The binder covers a largely acidic face of the target, a DUF2185 domain-containing protein from a Chloroflexota bacterium. Aspartates and glutamates on strands and loops lie beside a nonpolar patch of leucines and alanines, and the C-terminal tail runs along one edge. The binder is a nanobody of 126 residues, numbered sequentially along the chain rather than by an antibody scheme. Every structure here is a model, and every statement about binding is a prediction drawn from it, not a measurement.

Target sequence: MGSKQQRWPFPVGPDARAATTKRIVHEGHPILAVVHDIDGDWEFIDNGPLELDDLMLVHLAHIVEHYPEVIEFADLPPGWEARRVDATSDWRRSPLTVEPN

Starting nanobody: QVQLQESGGGLVQAGGSLTLSCAVSGLISRLRAMGWFRQAPGKEREFVAAIELSNGNTYYTDSVKGRFTISRDNAKNTVFLQMNSLKPEDTAVYYCAARNSRSLLGIIREKKWDYWGQGTQVTVSS

Computed backbone of the complex, before any changes:
Amino acid sequence: MGSKQQRWPFPVGPDARAATTKRIVHEGHPILAVVHDIDGDWEFIDNGPLELDDLMLVHLAHIVEHYPEVIEFADLPPGWEARRVDATSDWRRSPLTVEPN
Amino acid sequence: QVQLQESGGGLVQAGGSLTLSCAVSGLISRLRAMGWFRQAPGKEREFVAAIELSNGNTYYTDSVKGRFTISRDNAKNTVFLQMNSLKPEDTAVYYCAARNSRSLLGIIREKKWDYWGQGTQVTVSS
């Protein structure tokens, strides 16, 4: 294993666990949101409804391998997200803020 | 610096209903989610329900789906848990909780919640 030279782009290691959905991992649904939460956790989700039974833990390396487009967002600060409307739309970065009602 | 105060607990017959309230004060603008956990005697504290404050999305543990509803007021000062069709197995101390993070990995893990109320007892008799 000492011959690997690839620089890992994320601020946490490739074995860090990230949240995603079974729809993304098993059914090939596109990632529509990349979230770097304030607690340092990473999430890779779509725009659909989220059920607890649909949530899935994966190593971050698994996401990068199958969805290399997320590497663009490795520099998101904690408390930020990137979202797009669909798989062919441009991404938009924004803070994760709670707006008053 | 967030303070949480539960109310609305009590004794109710099986099949009955209760509404729990959680008044929240302090630096609430940084909160991303609020929720409810419960602890029955001799058991670990377990996740019941949560609401994301930015989008209103809700999450429930399987045993309460269809019976419990989490909601909030428009001012974000109070979160409610409407509990219908109560069963003796729902007997527990119910805790309101709040967090700065909305990580879906952490939503069911009590260690990932930043602020806690003192708890309110709910007892469901048969």

At the outset, the binder's third variable loop, CDR3, makes most of the contacts. Its Arg99 and Lys112 form salt bridges in the target's cluster of Asp37, Asp39 and Asp41, while its Leu104 and Leu105 cover nonpolar surface. From CDR2, Tyr59 rests on target Leu50 and Leu52, and from CDR1, Arg32 reaches the tail. Each mutant carries several replacements in the binder and is compared with the best design so far, the incumbent.

## Mutant 1

Were the binder to take on Leu31Gln, Ser54Leu and Ser103Asn, the predicted result would be a loss of binding. Leu31 and Ser54 only graze the target's tail, but Ser103 in CDR3 hydrogen-bonds to target Asp37 and Asp41. The larger asparagine may fit poorly there, although the mutant yields no reliable model to confirm it.

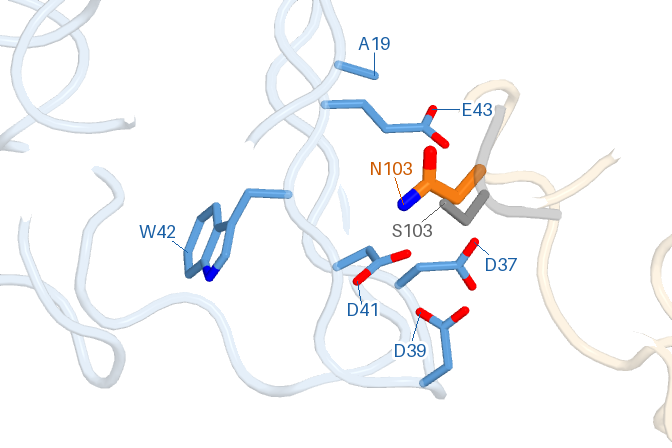
Ser103Asn laid onto the incumbent's pose near target Asp37 and Asp41, with the old side chain gray, the new one orange and target residues blue. Each close-up shows one of several predicted models, with close polar atoms joined by dashes; the text goes by what most predictions agree on, which may be fewer bonds.

## Mutant 2

Following Ser54Asp and Tyr59Phe, the binder is expected to bind less tightly, and its placement becomes uncertain. Aspartate brings negative charge toward an acidic target. Phenylalanine retains the ring that lies against target Leu50 and Leu52 but lacks the hydroxyl. Either change could be responsible.

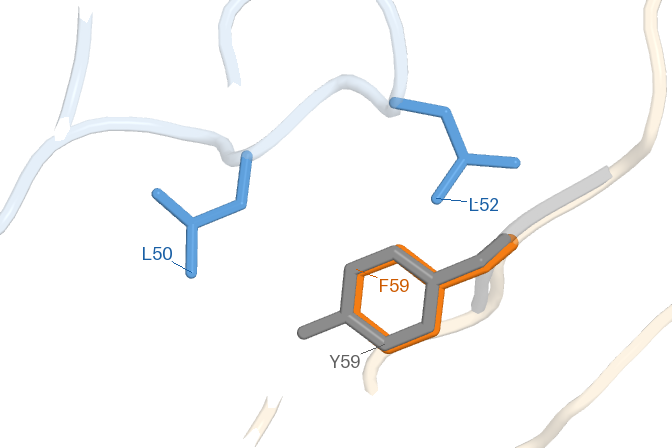
Tyr59Phe laid onto the incumbent's pose beside target Leu50 and Leu52.

## Mutant 3

The binder with Ser29Asp, Arg32Thr, Arg102Gly and Leu105Phe should, by prediction, bind less avidly than the incumbent. No dependable complex emerges. Glycine cannot reproduce the salt bridge from Arg102 to target Glu81, and phenylalanine may crowd the site Leu105 fills against target Ala19 and Leu57.

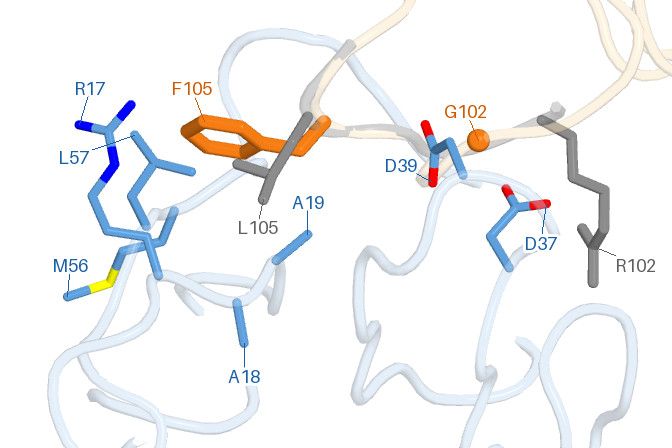
Leu105Phe and Arg102Gly laid onto the incumbent's pose near target Ala19, Asp37 and Leu57.

## Mutant 4

Once Arg32Gln, Leu105Met and Ile107Pro are introduced, the nanobody becomes a weaker binder in the model, with no settled orientation. Glutamine shortens the side chain that hydrogen-bonds to the backbone of target Leu96. Ile107 only brushes target Leu52, but proline could distort CDR3 just beyond the altered Leu105.

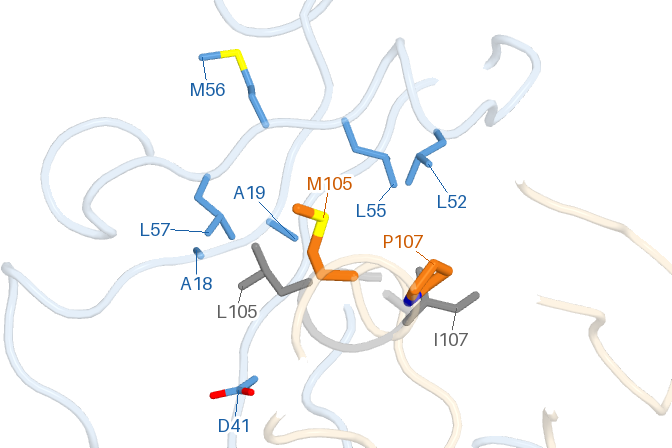
Leu105Met and Ile107Pro with target Ala19, Leu52 and Leu57.

## Mutant 5

Here Arg30Ser, Leu104Ile and Lys112Gln raise predicted binding, and all are carried into a new incumbent. The binder shifts on the target. Ile104 keeps the backbone hydrogen bond to target Glu43 and the contact with Leu55, and now reaches Leu50, suggesting that its branched shape suits this patch. Gln112 trades salt bridges with target Asp39 and Asp41 for hydrogen bonds to Asp37 and Asp39, while Ser30 just touches the tail. Binder Arg99 and Ser101 lose their bonds to the aspartates, so the gain accompanies a broad rearrangement and belongs to no single replacement.

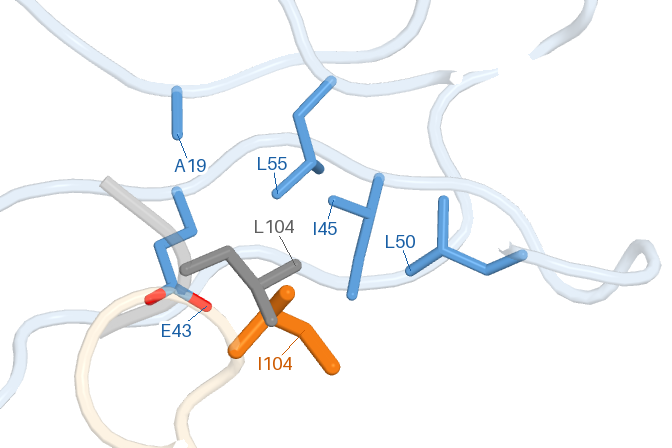
Leu104Ile among target Glu43, Leu50 and Leu55.

## Mutant 6

Carrying Ser101Met, Arg102Lys and Leu105Gln, the binder is predicted to bind far worse than the incumbent and cannot be placed reliably. Lysine preserves charge but lacks the reach and forked tip that arginine offers target Glu81. Glutamine puts a polar group against target Ala19, and methionine adds bulk near the tail.

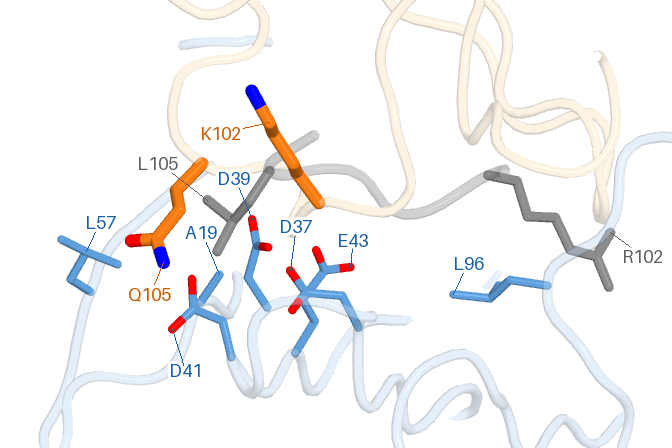
Leu105Gln and Arg102Lys near target Ala19, Glu43 and Leu96.

## Mutant 7

Were the binder to adopt Leu27Phe and Leu105Met, the computed result would be weaker binding. In CDR1, Leu27 rests on target Pro100, whereas phenylalanine only skims Glu99. Met105 still meets target Ala19 and Glu43 but no longer Asp41. Both replacements remain nonpolar, so poorer shape matching is the likely cost.

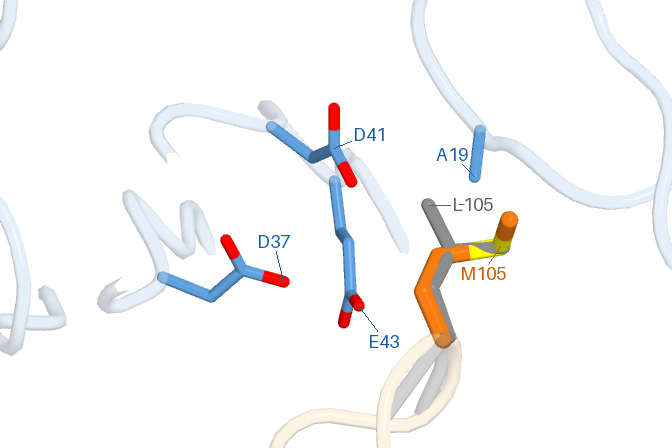
Leu105Met beside target Ala19, Asp41 and Glu43.

## Mutant 8

Following Arg32Asn, Thr58Lys and Ser101Asp, the binder is expected to bind much less tightly. Arg32 hydrogen-bonds to the backbone of target Leu96, while Thr58 and Ser101 make only glancing contacts. Aspartate may be repelled by the acidic surface, but without a trustworthy model the cause stays open.

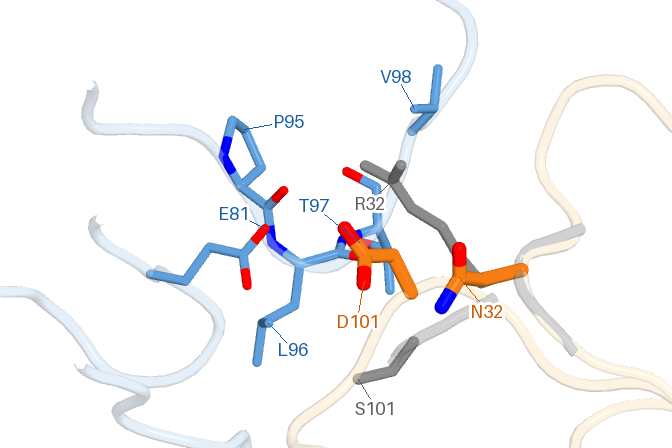
Arg32Asn and Ser101Asp laid onto the incumbent's pose near target Glu81, Leu96 and Thr97.

## Mutant 9

The binder with Arg32Ser, Arg102Gln, Gly106Tyr and Gln112His should bind far less avidly, according to a calculation that finds no convincing arrangement. Glutamine removes the charge paired with target Glu81, and tyrosine inserts a ring where glycine sits near target Glu43. The hydrogen bonds of Arg32 and Gln112 are also put at risk.

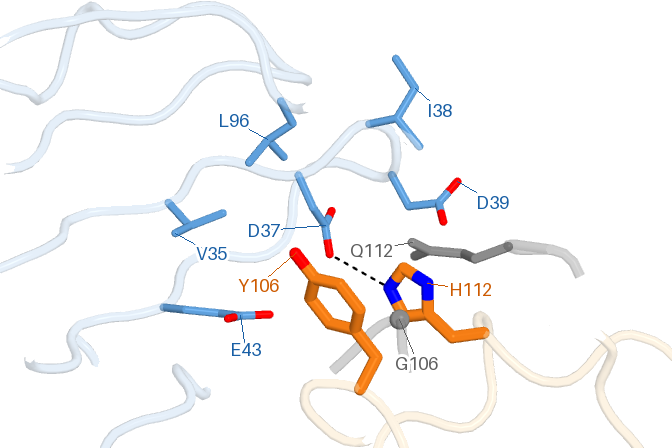
Gly106Tyr and Gln112His near target Asp37, Asp39 and Glu43.

## Mutant 10

Once Tyr59Phe and Leu105Ile are introduced, the nanobody becomes a weaker predicted binder whose position is unresolved. Both replacements are conservative. Isoleucine branches closer to the backbone, which might disturb the hydrogen bond from position 105 to target Glu43, but Tyr59Phe has also featured in an earlier loss.

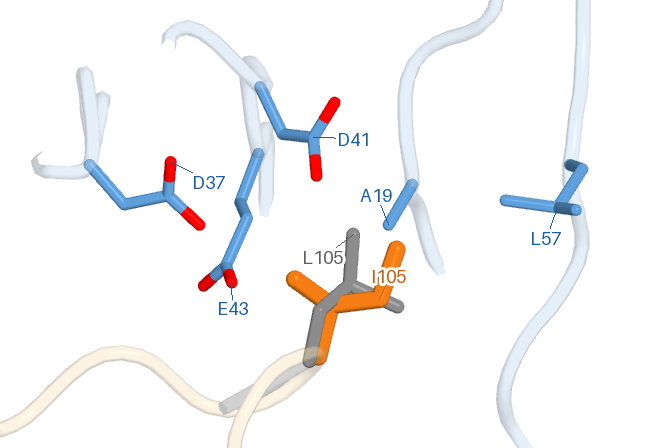
Leu105Ile with target Ala19, Glu43 and Leu57.

## Mutant 11

Here Ser101Thr and Lys111His greatly raise predicted binding, and the mutant becomes the incumbent. With its extra methyl group, Thr101 lies against target Leu96, which serine only grazed. Lys111 had no stable partner, whereas His111 both rests on and hydrogen-bonds to target Asp39. Binder Asn100 gains a backbone hydrogen bond to target Val98, and Gln112 reaches target Ile38, although Ile108 loses its hold on target Leu52. Closer fit at both replaced sites plausibly contributes.

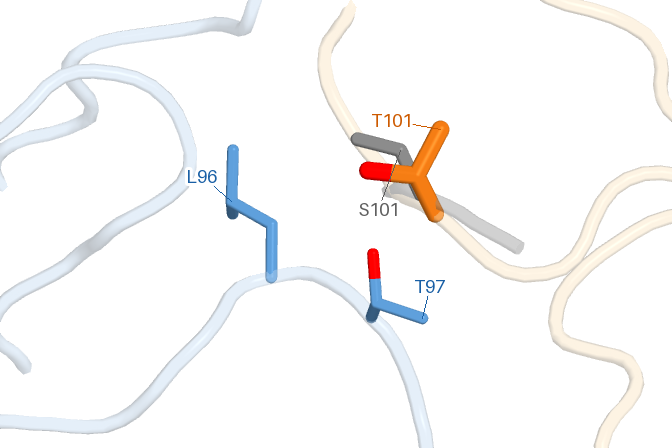
Ser101Thr beside target Leu96 and Thr97.

## Mutant 12

Carrying Leu27Gln, Ser30Met, Tyr59Leu and Ile104Arg, the binder is computed to bind far worse, with no credible complex. Leu27 and Ser30 both lie against target Pro100, and Tyr59 against Leu52. Arginine might seem suited to an acidic target, but position 104 faces its Leu50 and Leu55, where burying a charge is probably costly.

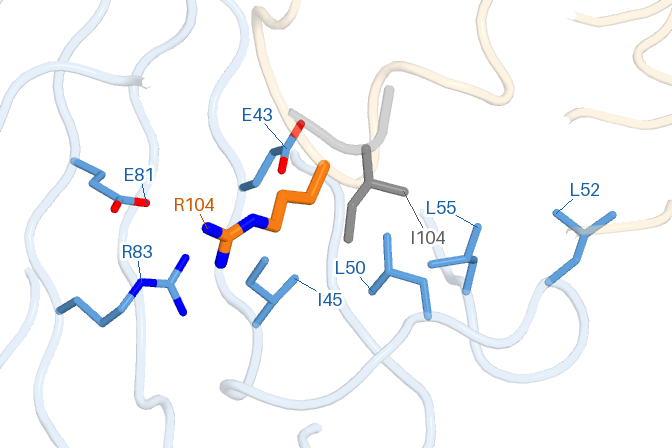
Ile104Arg near target Glu43, Leu50 and Leu55.

## Mutant 13

Were the binder to take on Leu27Tyr, Tyr59Leu and Leu105Thr, the predicted result would be a large loss of binding. Thr105 gains hydrogen bonds to target Asp37 and Glu43 but gives up contact with Ala19 and Asp41. Tyr27 keeps target Pro100 but loses Asn101, while Leu59 extends to target Leu50 and Glu51. The new polar bonds apparently cannot repay the lost packing.

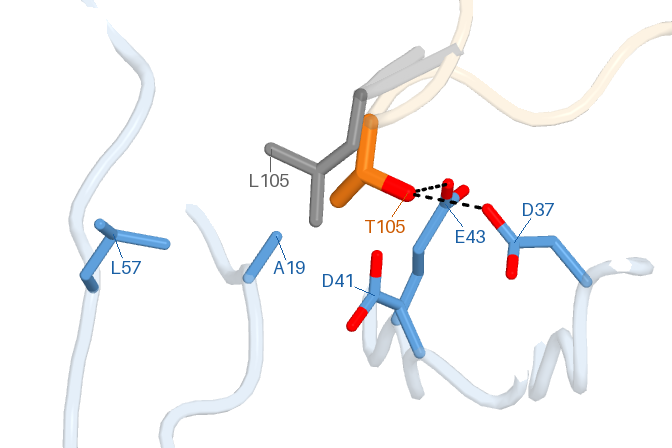
Leu105Thr among target Ala19, Asp37 and Glu43.

## Mutant 14

Following Ser29Phe, Arg32Asn, Asn100Arg and Glu110Pro, the binder is expected to bind more tightly, and all four pass into the new incumbent. The contacts do not explain the gain. Asn32 keeps the hydrogen bond to the backbone of target Leu96 but loses Pro95 and Val98. Arg100 gives up the backbone bond to target Val98, Phe29 only skims the tail, and position 110 still has no steady partner. Binder Arg102 moves its packing from target Arg83 to Leu96. Removing a glutamate may ease repulsion, and proline may stiffen CDR3.

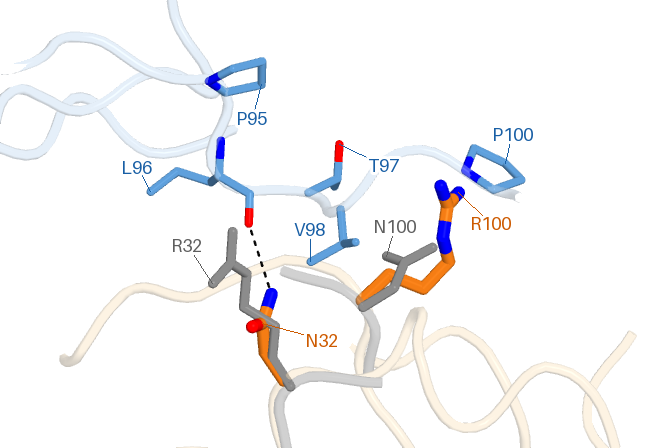
Arg32Asn and Asn100Arg along target Pro95, Leu96 and Val98.

## Mutant 15

The binder with Arg102Asp and Arg109Gln should, by prediction, bind far less avidly than the incumbent. Aspartate places a like charge opposite target Glu81. Glutamine cannot sustain the salt bridges that Arg109 now makes with target Asp37, Asp39 and Asp41. No reliable structure results, consistent with the loss of charge pairing at both sites.

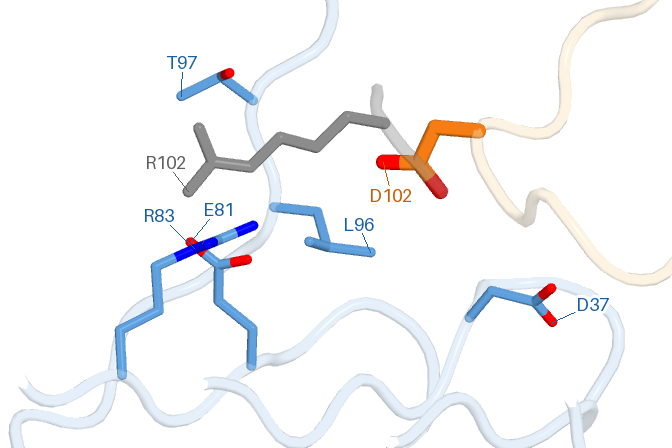
Arg102Asp near target Glu81, Arg83 and Leu96.

## Mutant 16

Once Tyr59Ile, Arg102Leu, Ser103Tyr and Leu105Val are introduced, the nanobody becomes a much weaker binder in the model and lacks a defined placement. Leucine cannot pair with target Glu81, tyrosine probably crowds target Asp37, and valine has less reach toward target Ala19. The ring against target Leu52 is also gone.

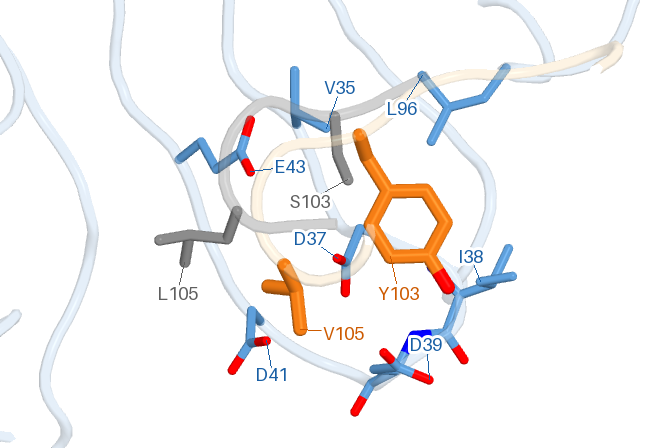
Leu105Val and Ser103Tyr laid onto the incumbent's pose near target Asp37, Asp41 and Glu43.

## Mutant 17

Here Thr58Ile, Tyr59Trp and Thr101Ser lower predicted binding. Position 58 remains marginal, and Trp59 spreads from target Leu52 to Leu50 and Glu51. Serine, however, loses the contact Thr101 now makes with target Ile38. Binder Asn32 and Ser103 lose their hydrogen bonds to target Leu96 and Asp37, which new contacts along the tail seem not to offset.

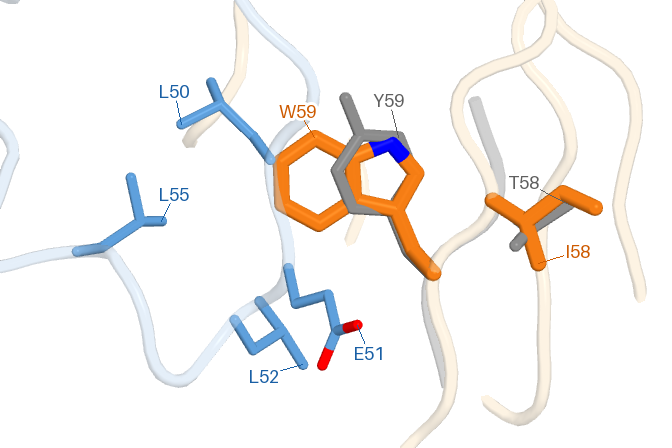
Tyr59Trp and Thr58Ile beside target Leu50, Glu51 and Leu52.

## Mutant 18

Carrying Thr101Asp, Ile107Leu and Ile108Thr, the binder is predicted to bind worse than the incumbent. Positions 107 and 108 contribute little contact before or after. Asp101 lies against target Leu96 instead of Ile38, and binder Ser103 and Gln112 lose their hydrogen bonds to target Asp37. The added negative charge may push CDR3 away from the aspartates.

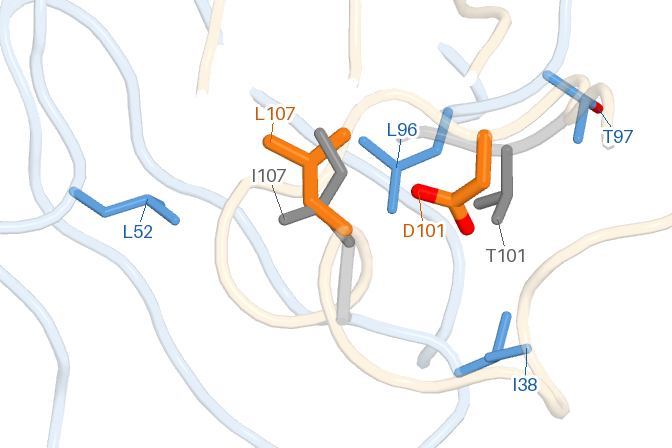
Thr101Asp and Ile107Leu with target Ile38, Leu52 and Leu96.

## Mutant 19

Were the binder to adopt Phe29Ser, Arg100Asn and Gln112Ser, the computed result would be a large loss of binding. The first two restore starting residues and touch the tail only lightly either way. Ser112 appears too short to keep glutamine's hydrogen bonds to target Asp37 and Asp39 or its contact with Ile38. Binder His111 also stops resting on target Asp39, and Asn32 loses its hydrogen bond.

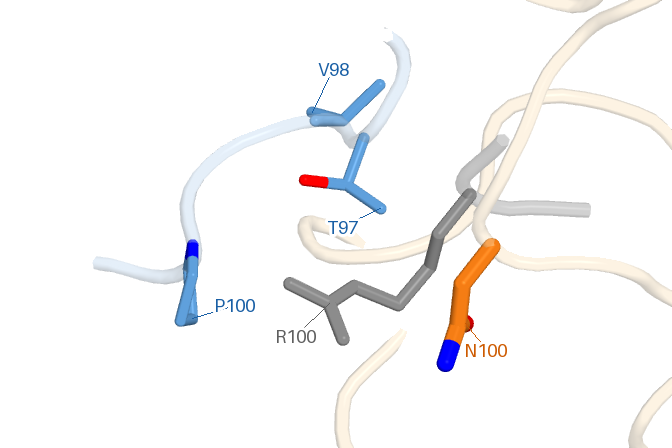
Arg100Asn beside target Thr97, Val98 and Pro100.

## What the target wants

The best design overall is mutant 14, which accumulates the replacements of mutants 5, 11 and 14. Its modelled interface is confident, and its predicted binding is far better than that of the start.

Final nanobody: QVQLQESGGGLVQAGGSLTLSCAVSGLIFSLNAMGWFRQAPGKEREFVAAIELSNGNTYYTDSVKGRFTISRDNAKNTVFLQMNSLKPEDTAVYYCAARRTRSILGIIRPHQWDYWGQGTQVTVSS

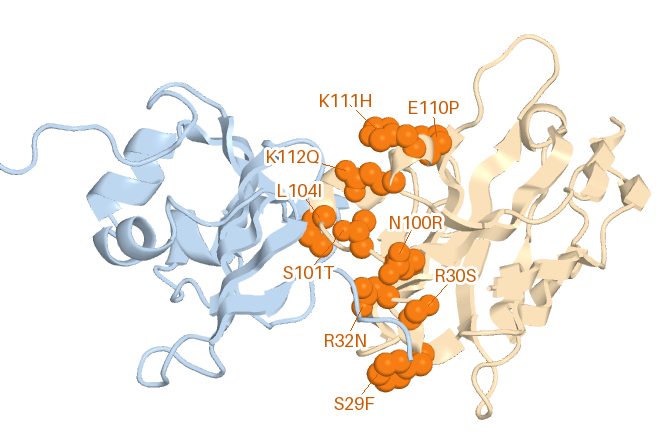
The final complex, with the target pale blue, the binder pale orange and side chains that differ from the start as orange spheres.

The predictions favor a CDR3 that meets the target's acids with positive charges and hydrogen-bond donors. Binder Arg102 pairs with target Glu81, and Arg109 with the aspartate cluster, which Ser103, His111 and Gln112 also engage. Charge alone does not suffice, since improved designs exchange lysines at 111 and 112 for these polar residues.

They also favor closely fitted nonpolar groups on the binder: Ile104 against target Leu50 and Leu55, Leu105 against Ala19, Thr101 against Ile38 and Tyr59 against Leu52. The backbone at 104 and 105 hydrogen-bonds to target Glu43. Along the tail, either arginine or asparagine at binder position 32 can bond to the backbone of target Leu96.

The changes to avoid are acids at binder positions 101 and 102, larger residues at 103, a charge at 104 and a short side chain at 112. Every mutant that replaces Tyr59, Arg102 or Leu105 is predicted to bind worse, even when the replacement is conservative. Because no replacement is tested alone, these preferences remain inferences from combinations.